# Mutating a nanobody against a PqqD family protein

The target was a PqqD family protein from a Deltaproteobacteria bacterium.

Target sequence: MRDPPERRNPVKQECERFSPDTIVQATPGKTFSAVEDEVVILDLEKGTYFALDEVGRFVWERLQAPKGVEELEAAILETYEVEPDVCRNDLLELLADLDRQGLIEIVE

Starting nanobody, numbered sequentially along the chain: QVQLVESGGGLVQPGGRLRLSCAASGFTSPILLMQWYRQSPGTERELVAAITIEFGVTDYGDSVKGRFTISRDNAKTTVYLEMNSLKPEDTATYYCSALTLEGRYWGRGTQVTVSS

Co-folded model of the target and the binder:
């Protein structure tokens, strides 16, 4: 019998990069366009795009400058009617997705 | 009916110049990005240049930087590729591409031949 799965699976490890005081920002030079309530982030070199829904767009627009994770969470809770635990989980998943796509970076 | 129609290809001497055009028509979704690609026999398609339609932000492949310029008309329905200081290595079929939320579309291509 193999040992239990490693505590730091890929998804969990990516979420652990983002503590409440972690500062993140959009990777410089990314081009994006607003389409209705969403935003489309373009990769001119790859010829691809990444689309974000309304809340994702809200976060993306704020990440055009360095922002703390806790600061982003607070802004979402102030603007939208969502449960705090749902907000935190959704925000961390969004940041992990953006990080995986090279669309954000942690500011040290 | 979605169409991308390239024109302006031809035969030119090394050091010469050409201007390619790509006219887009029939799109019902906004075009986000238009690109020029090129391909020589036996090679993969290579990105030459890209331009965002709304804001006019451009990017270029390393091999053409400083020699080629991508632009768009005021109506944002046609993109151009000004090719200067042409080299034999630029010989290829040049394809126009348009990226929309519904997918990527390709033109049929126009041949550029740089030869003495």
């Amino acid at each position: 019998m193999r040992d239990p799965p490693e505590r730091r699976n890929p998804v969990k490890q990516e979420c652990e990069r983002f503590s409440p005081d972690t500062i993140v920002q959009a990777t410089p030079g990314k081009t994006f366009s607003a389409v209705e309530d969403e935003v489309v982030i373009l990769d001119l070199e790859k010829g691809t795009y990444f689309a974000l829904d309304e809340v994702g767009r809200f976060v993306w627009e704020r990440l055009q400058a360095p922002k703390g994770v806790e600061e982003l969470e607070a802004a979402i809770l102030e603007t939208y009617e969502v449960e705090p635990d749902v907000c935190r989980n959704d925000l961390l998943e969004l940041l992990a997705d953006l990080d995986r796509q090279g669309l954000i970076e942690i500011v040290e | 009916q979605v169409q991308l129609v390239e024109s302006g290809g031809g035969l030119v001497q090394p050091g010469g110049r050409l201007r390619l055009s790509c006219a887009a028509s029939g799109f019902t979704s906004p075009i986000l990005l238009m690109q020029w690609y090129r391909q020589s026999p036996g090679t993969e398609r290579e990105l030459v240049a890209a331009i965002t339609i709304e804001f006019g932000v451009t990017d270029y492949g390393d091999s053409v930087k400083g020699r080629f310029t991508i632009s768009r008309d005021n109506a944002k329905t046609t993109v151009y590729l000004e090719m200067n200081s042409l080299k034999p290595e630029d010989t290829a079929t040049y394809y126009c591409s348009a990226l929309t939320l519904e997918g990527r579309y390709w033109g049929r291509g126009t041949q550029v031949t740089v030869s003495s």

All structures and outcomes here were computed, not measured.

## T52I, V57M, L99M and T100I

The first mutant combined T to I at position 52, V to M at 57, L to M at 99 and T to I at 100, and it was a poorer predicted binder than the starting design. In that baseline, the nanobody's T52 and V57 in CDR2 lay against target T31, with T52 also reaching L42 and L44. In CDR3, L99 covered target G47, T48 and Y49, while T100 grazed Y49. The mutant could not be placed reliably, and no single mutation could be blamed.

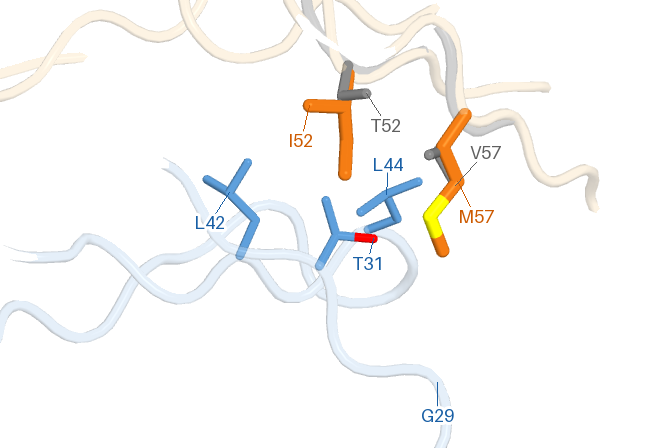
V57M and T52I overlaid on the earlier pose near G29, T31, L42 and L44, with old side chains gray, new ones orange and target residues blue. Throughout, dashed lines are the polar contacts of just the one model drawn; some don't hold up in repeat predictions, and the text doesn't count them.

## L101S

Changing L to S at position 101, in CDR3, left predicted affinity about the same. The leucine had rested on target Y49 and made a backbone hydrogen bond to it, whereas serine held no lasting contact. The nanobody shifted, with its L32 moving from target L42 to Y49, L33 exchanging L44 for T48, and Q35 losing its hydrogen bond to the L44 backbone. The new contacts may have offset the losses. The baseline stayed.

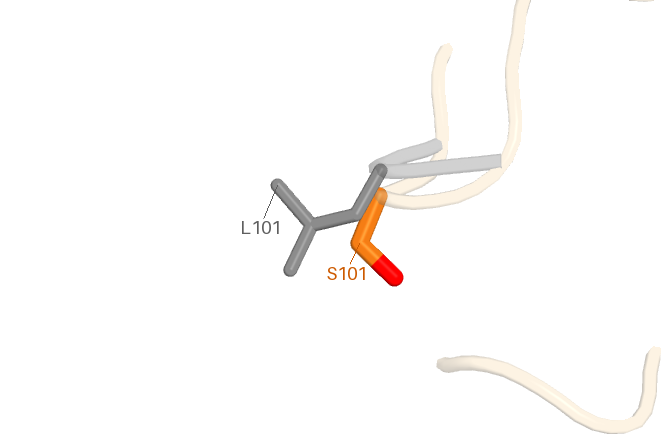
L101S, with the old binder overlaid on the new pose and no target residue near enough to draw.

## L33K

L to K at position 33 was predicted to weaken binding greatly. This CDR1 leucine had sat against target L44 and G47, and with lysine no dependable pose emerged. A charged group was probably a poor match for that largely nonpolar spot.

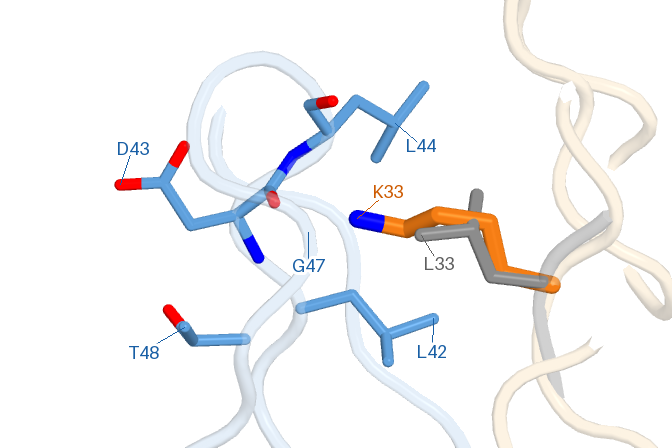
L33K overlaid on the earlier pose, beside target L42, L44 and G47.

## R104T

The calculation favored R to T at position 104, in CDR3. Arginine had hydrogen-bonded to the backbone of target K46, while threonine only brushed G47. Meanwhile, the nanobody's L101 gained a contact with target V35. That extra hydrophobic packing may have outweighed the lost bond, and this mutant became the baseline.

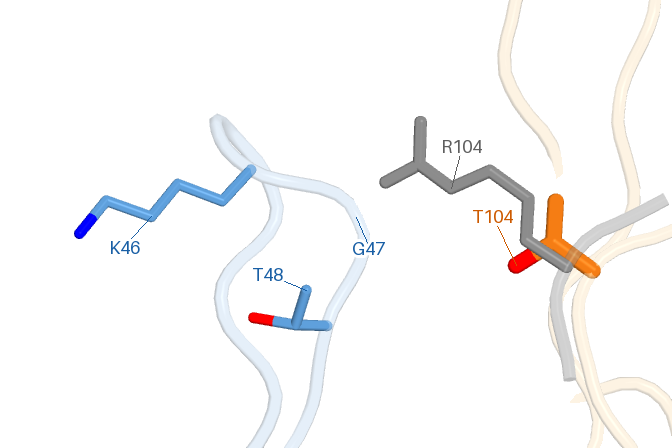
R104T beside target K46, G47 and T48.

## F55A

With F to A at position 55, predicted affinity was much lower. The CDR2 phenylalanine had only grazed target F32, and alanine similarly grazed S33. However, the pose shifted, separating the nanobody's T52 from target T31 and breaking E54's hydrogen bond to S33. The ring may have helped position the loop in this background.

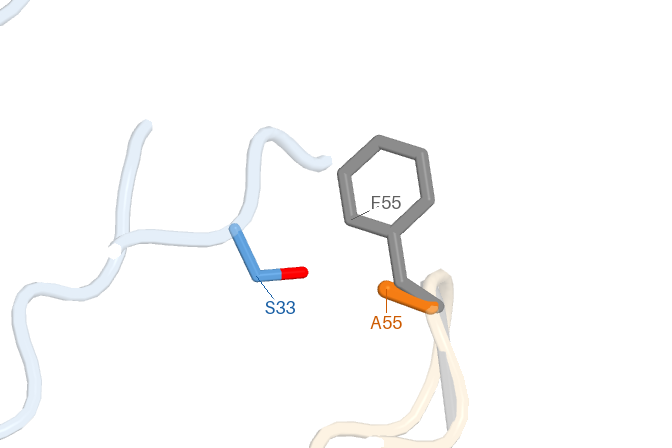
F55A near target S33, with the old binder overlaid on the new pose.

## F55A, V57P, L99G and L101V

Combining F to A at position 55, V to P at 57, L to G at 99 and L to V at 101 gave a far poorer predicted binder. It docked differently, with A55 making a backbone hydrogen bond to target S33 and P57 resting on T31. In CDR3, G99 retained only a faint contact with target Y49, and V101 lay on E38 and A51 instead of V35 and Y49. Shrinking both leucines plausibly released that strand, although their effects were not isolated.

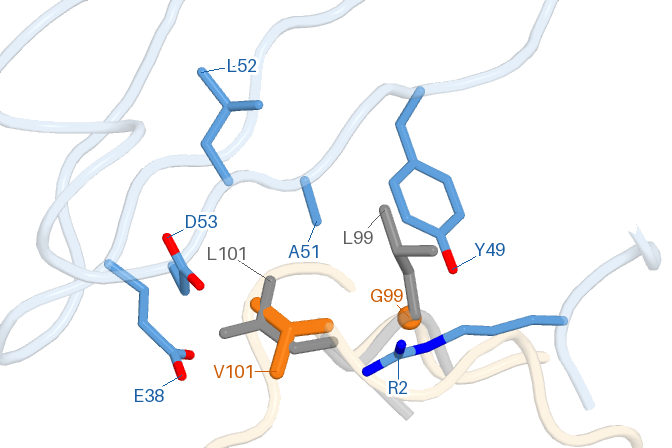
L101V and L99G near target E38, Y49 and A51, with the old binder overlaid on the new pose.

## L33F, F55L, L99F and L101T

L to F at position 33, F to L at 55, L to F at 99 and L to T at 101 were together strongly disfavored by the calculation. No reliable complex was found. The leucines at 33, 99 and 101 had covered target V35, L44 and G47 through Y49. Rigid rings may have crowded this surface, but any of the mutations could have contributed.

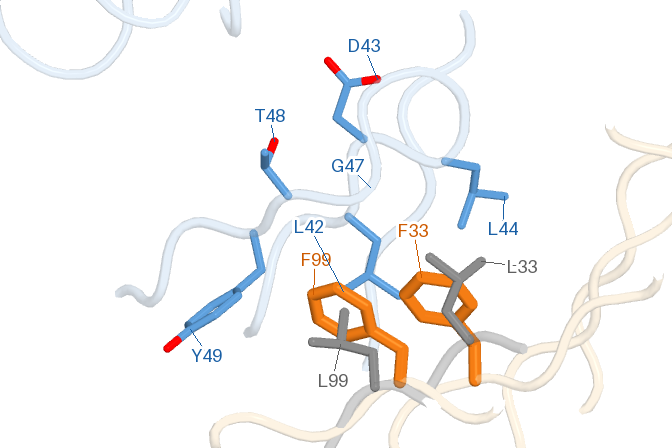
L99F and L33F beside target L44, G47, T48 and Y49.

## T52A

T to A at position 52 made little difference to predicted binding. Threonine had packed against target T31, L42 and L44, which alanine hardly reached. The nanobody's V57 settled onto target T31, while L101 lost V35. These changes apparently balanced, and the baseline kept its threonine.

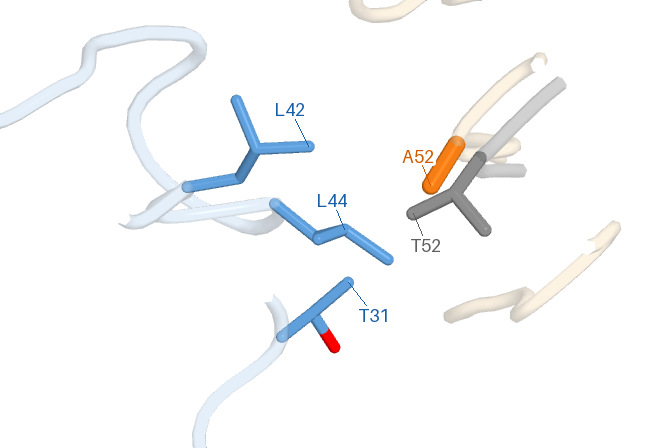
T52A beside target T31, L42 and L44.

## L32I

Predicted affinity fell sharply with L to I at position 32. This CDR1 leucine had rested on the target's strand residues V40 and L42, and the mutant had no convincing pose. Isoleucine is just as hydrophobic but branches nearer the backbone, so shape may have mattered in this background.

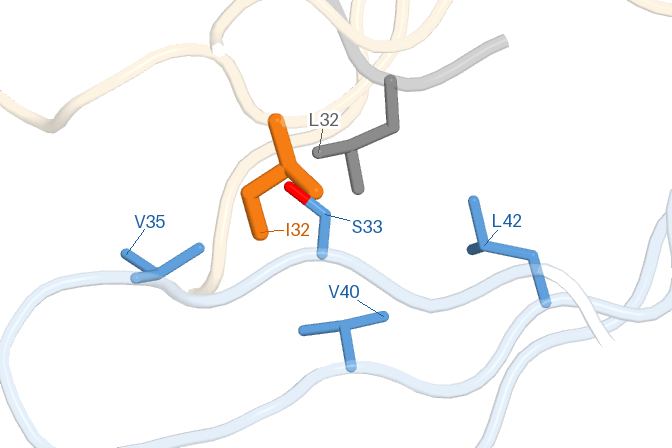
L32I near target V35, V40 and L42.

## D59T

The calculation was essentially indifferent to D to T at position 59, in CDR2. Both side chains lay against target L44, suggesting that the negative charge was dispensable. The baseline was retained.

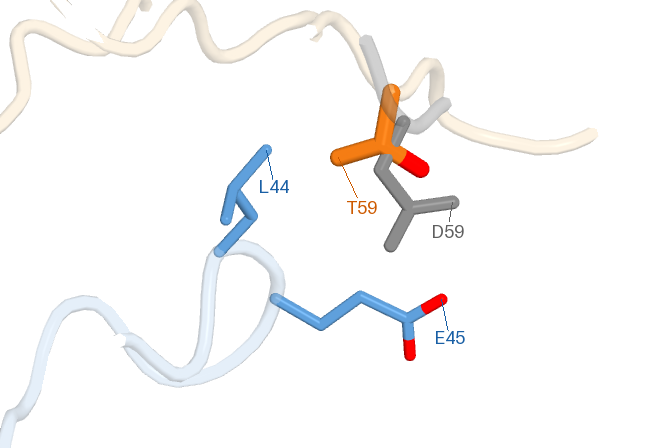
D59T beside target L44 and E45.

## V57W

V to W at position 57 produced a much poorer predicted binder. The baseline valine made only glancing contact with target T31 and L44, yet tryptophan left the nanobody without a trustworthy pose. There was probably too little room for an indole ring.

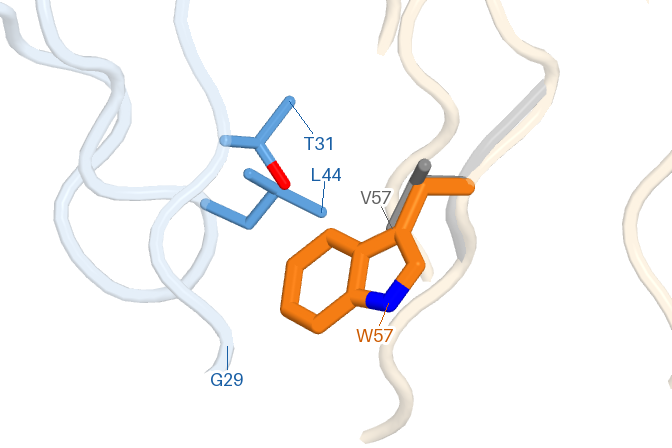
V57W overlaid on the earlier pose, near target G29, T31 and L44.

## L32F, L99Q, T100G and L101I

Together, L to F at position 32, L to Q at 99, T to G at 100 and L to I at 101 were predicted to weaken binding severely. The replaced leucines had covered target V35, V40, L42 and G47 through Y49, and the mutant could not be docked with confidence. Altered shape, added polarity and a looser CDR3 were all possible causes.

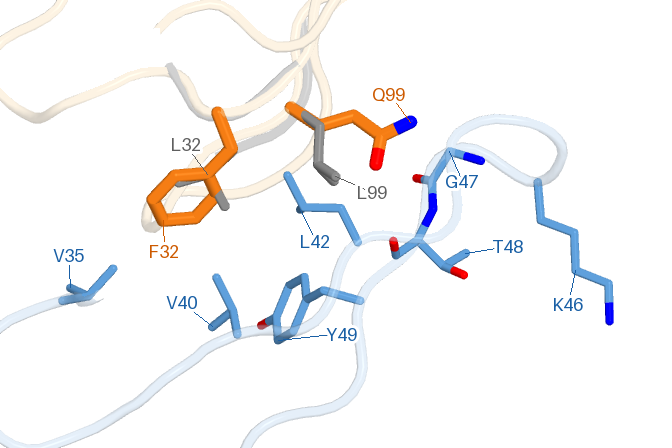
L99Q and L32F overlaid on the earlier pose, near target V40, L42 and Y49.

## L32W, E54K, T58M and L99H

Predicted affinity was far lower with L to W at position 32, E to K at 54, T to M at 58 and L to H at 99. The mutations put rings where leucines had met target V40, L42 and Y49, and reversed the charge of the residue bonded to target S33. T58 had scarcely touched target L44. With no credible pose, their individual effects remained unresolved.

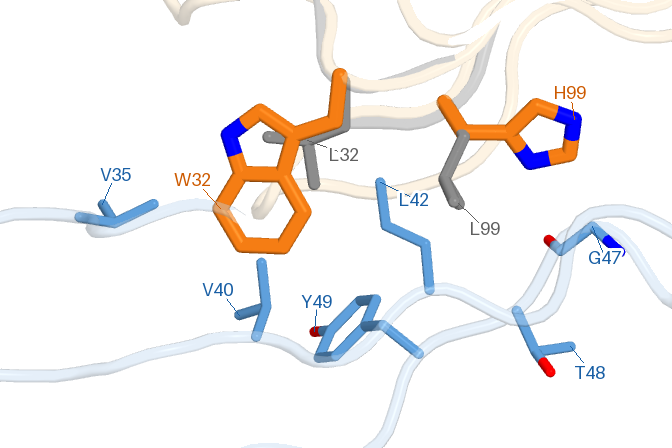
L32W and L99H overlaid on the earlier pose, near target V40, L42 and Y49.

## M34V, F55A, D59I and T104R

M to V at position 34, F to A at 55, D to I at 59 and T to R at 104 together gave a better predicted binder, which became the baseline. Where aspartate had met only target L44, I59 packed against both L44 and E45. The nanobody's Q35 gained a hydrogen bond to the E45 backbone, and R104 restored the one to K46. Neither V34 nor A55 held a steady target contact, while A50 lost target L44 and E54 lost S33.

A closer grip on the target's L44 to K46 loop may explain the gain, though no mutation could be credited alone. The mutant carried F55A and reversed R104T, so the earlier results at those positions evidently depended on context.

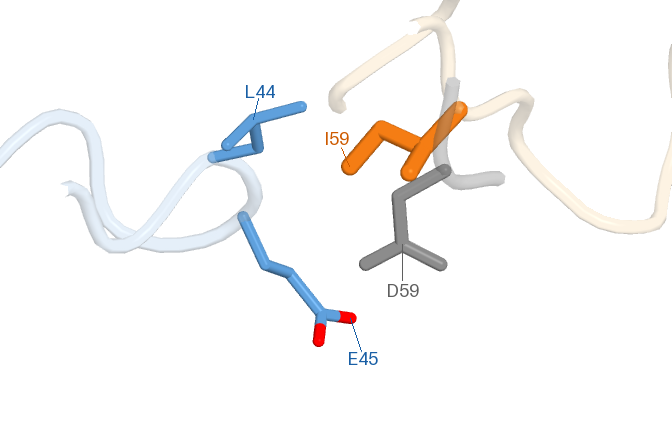
D59I beside target L44 and E45.

## T52A in the new background

This time, T to A at position 52 was predicted to strengthen binding. Threonine had contacted target L42 and L44, and alanine kept only L44, but the nanobody's A50 and V57 now packed against that leucine too. The smaller side chain probably let CDR2 close around it. The mutation was carried into the baseline.

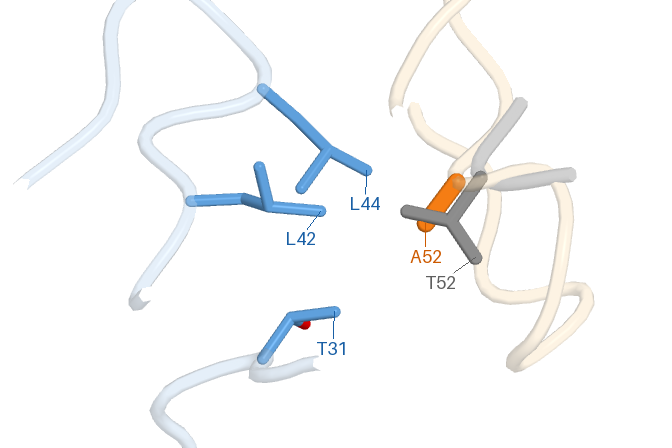
T52A next to target T31, L42 and L44.

## L32I, Q35R, A50S and R104G

The calculation strongly disfavored L to I at position 32, Q to R at 35, A to S at 50 and R to G at 104 in combination. Here I32 kept the contacts with target V40 and L42, and S50 added a hydrogen bond to the L44 backbone. However, R35 lay against target G47, giving up glutamine's bonds to the L44 and E45 backbone. Position 104 lost an already marginal contact, and L99 came off target G47. The lost glutamine bonds were a plausible but untested cause.

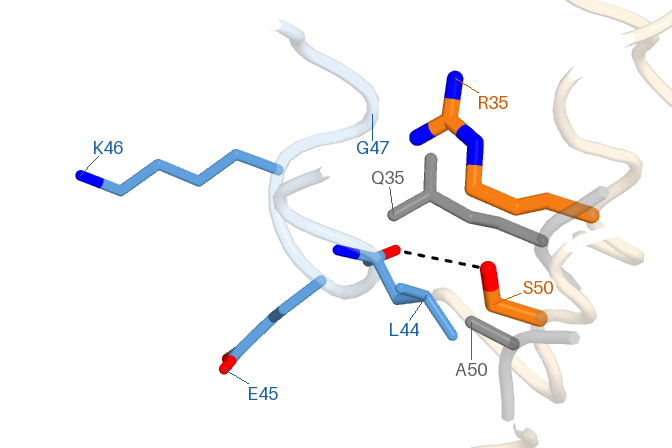
Q35R and A50S beside target L44, E45, K46 and G47.

## The best design

The best design differed from the start by M34V, T52A, F55A and D59I. It was a far better predicted binder, with a moderately confident modelled interface.

Its sequence: QVQLVESGGGLVQPGGRLRLSCAASGFTSPILLVQWYRQSPGTERELVAAIAIEAGVTIYGDSVKGRFTISRDNAKTTVYLEMNSLKPEDTATYYCSALTLEGRYWGRGTQVTVSS

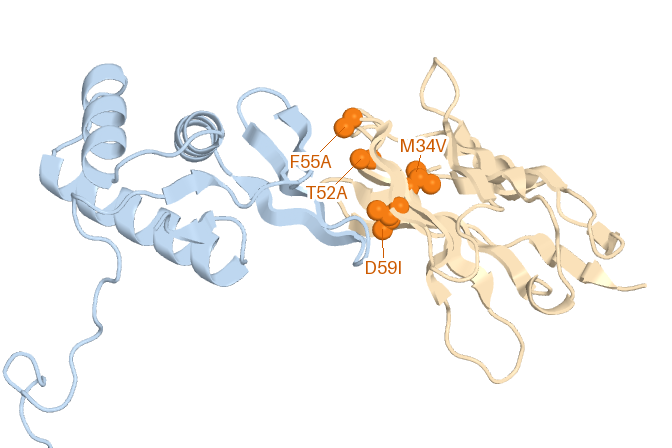
The whole final complex, with the target pale blue, the nanobody pale orange and side chains that differ from the start as orange spheres.

## What this target wants

The predictions favored a nonpolar pocket around target L44, built from the nanobody's L33, A50, A52, V57 and I59, with small side chains at 50 and 52. Q35 supplied hydrogen bonds to that loop's backbone, and framework L47 rested on target E45. Leucines covered the neighboring strands, with L32 on target V40 and L42, L99 on G47 through Y49, and L101 on V35 and Y49.

The calculation argued against lysine at 33, tryptophan at 57 and isoleucine at 32. Every mutant replacing L99 also fared worse, though always alongside other mutations. Position 101 tolerated serine with a shifted pose, while preferences at 52, 55 and 104 appeared to depend on the rest of the interface.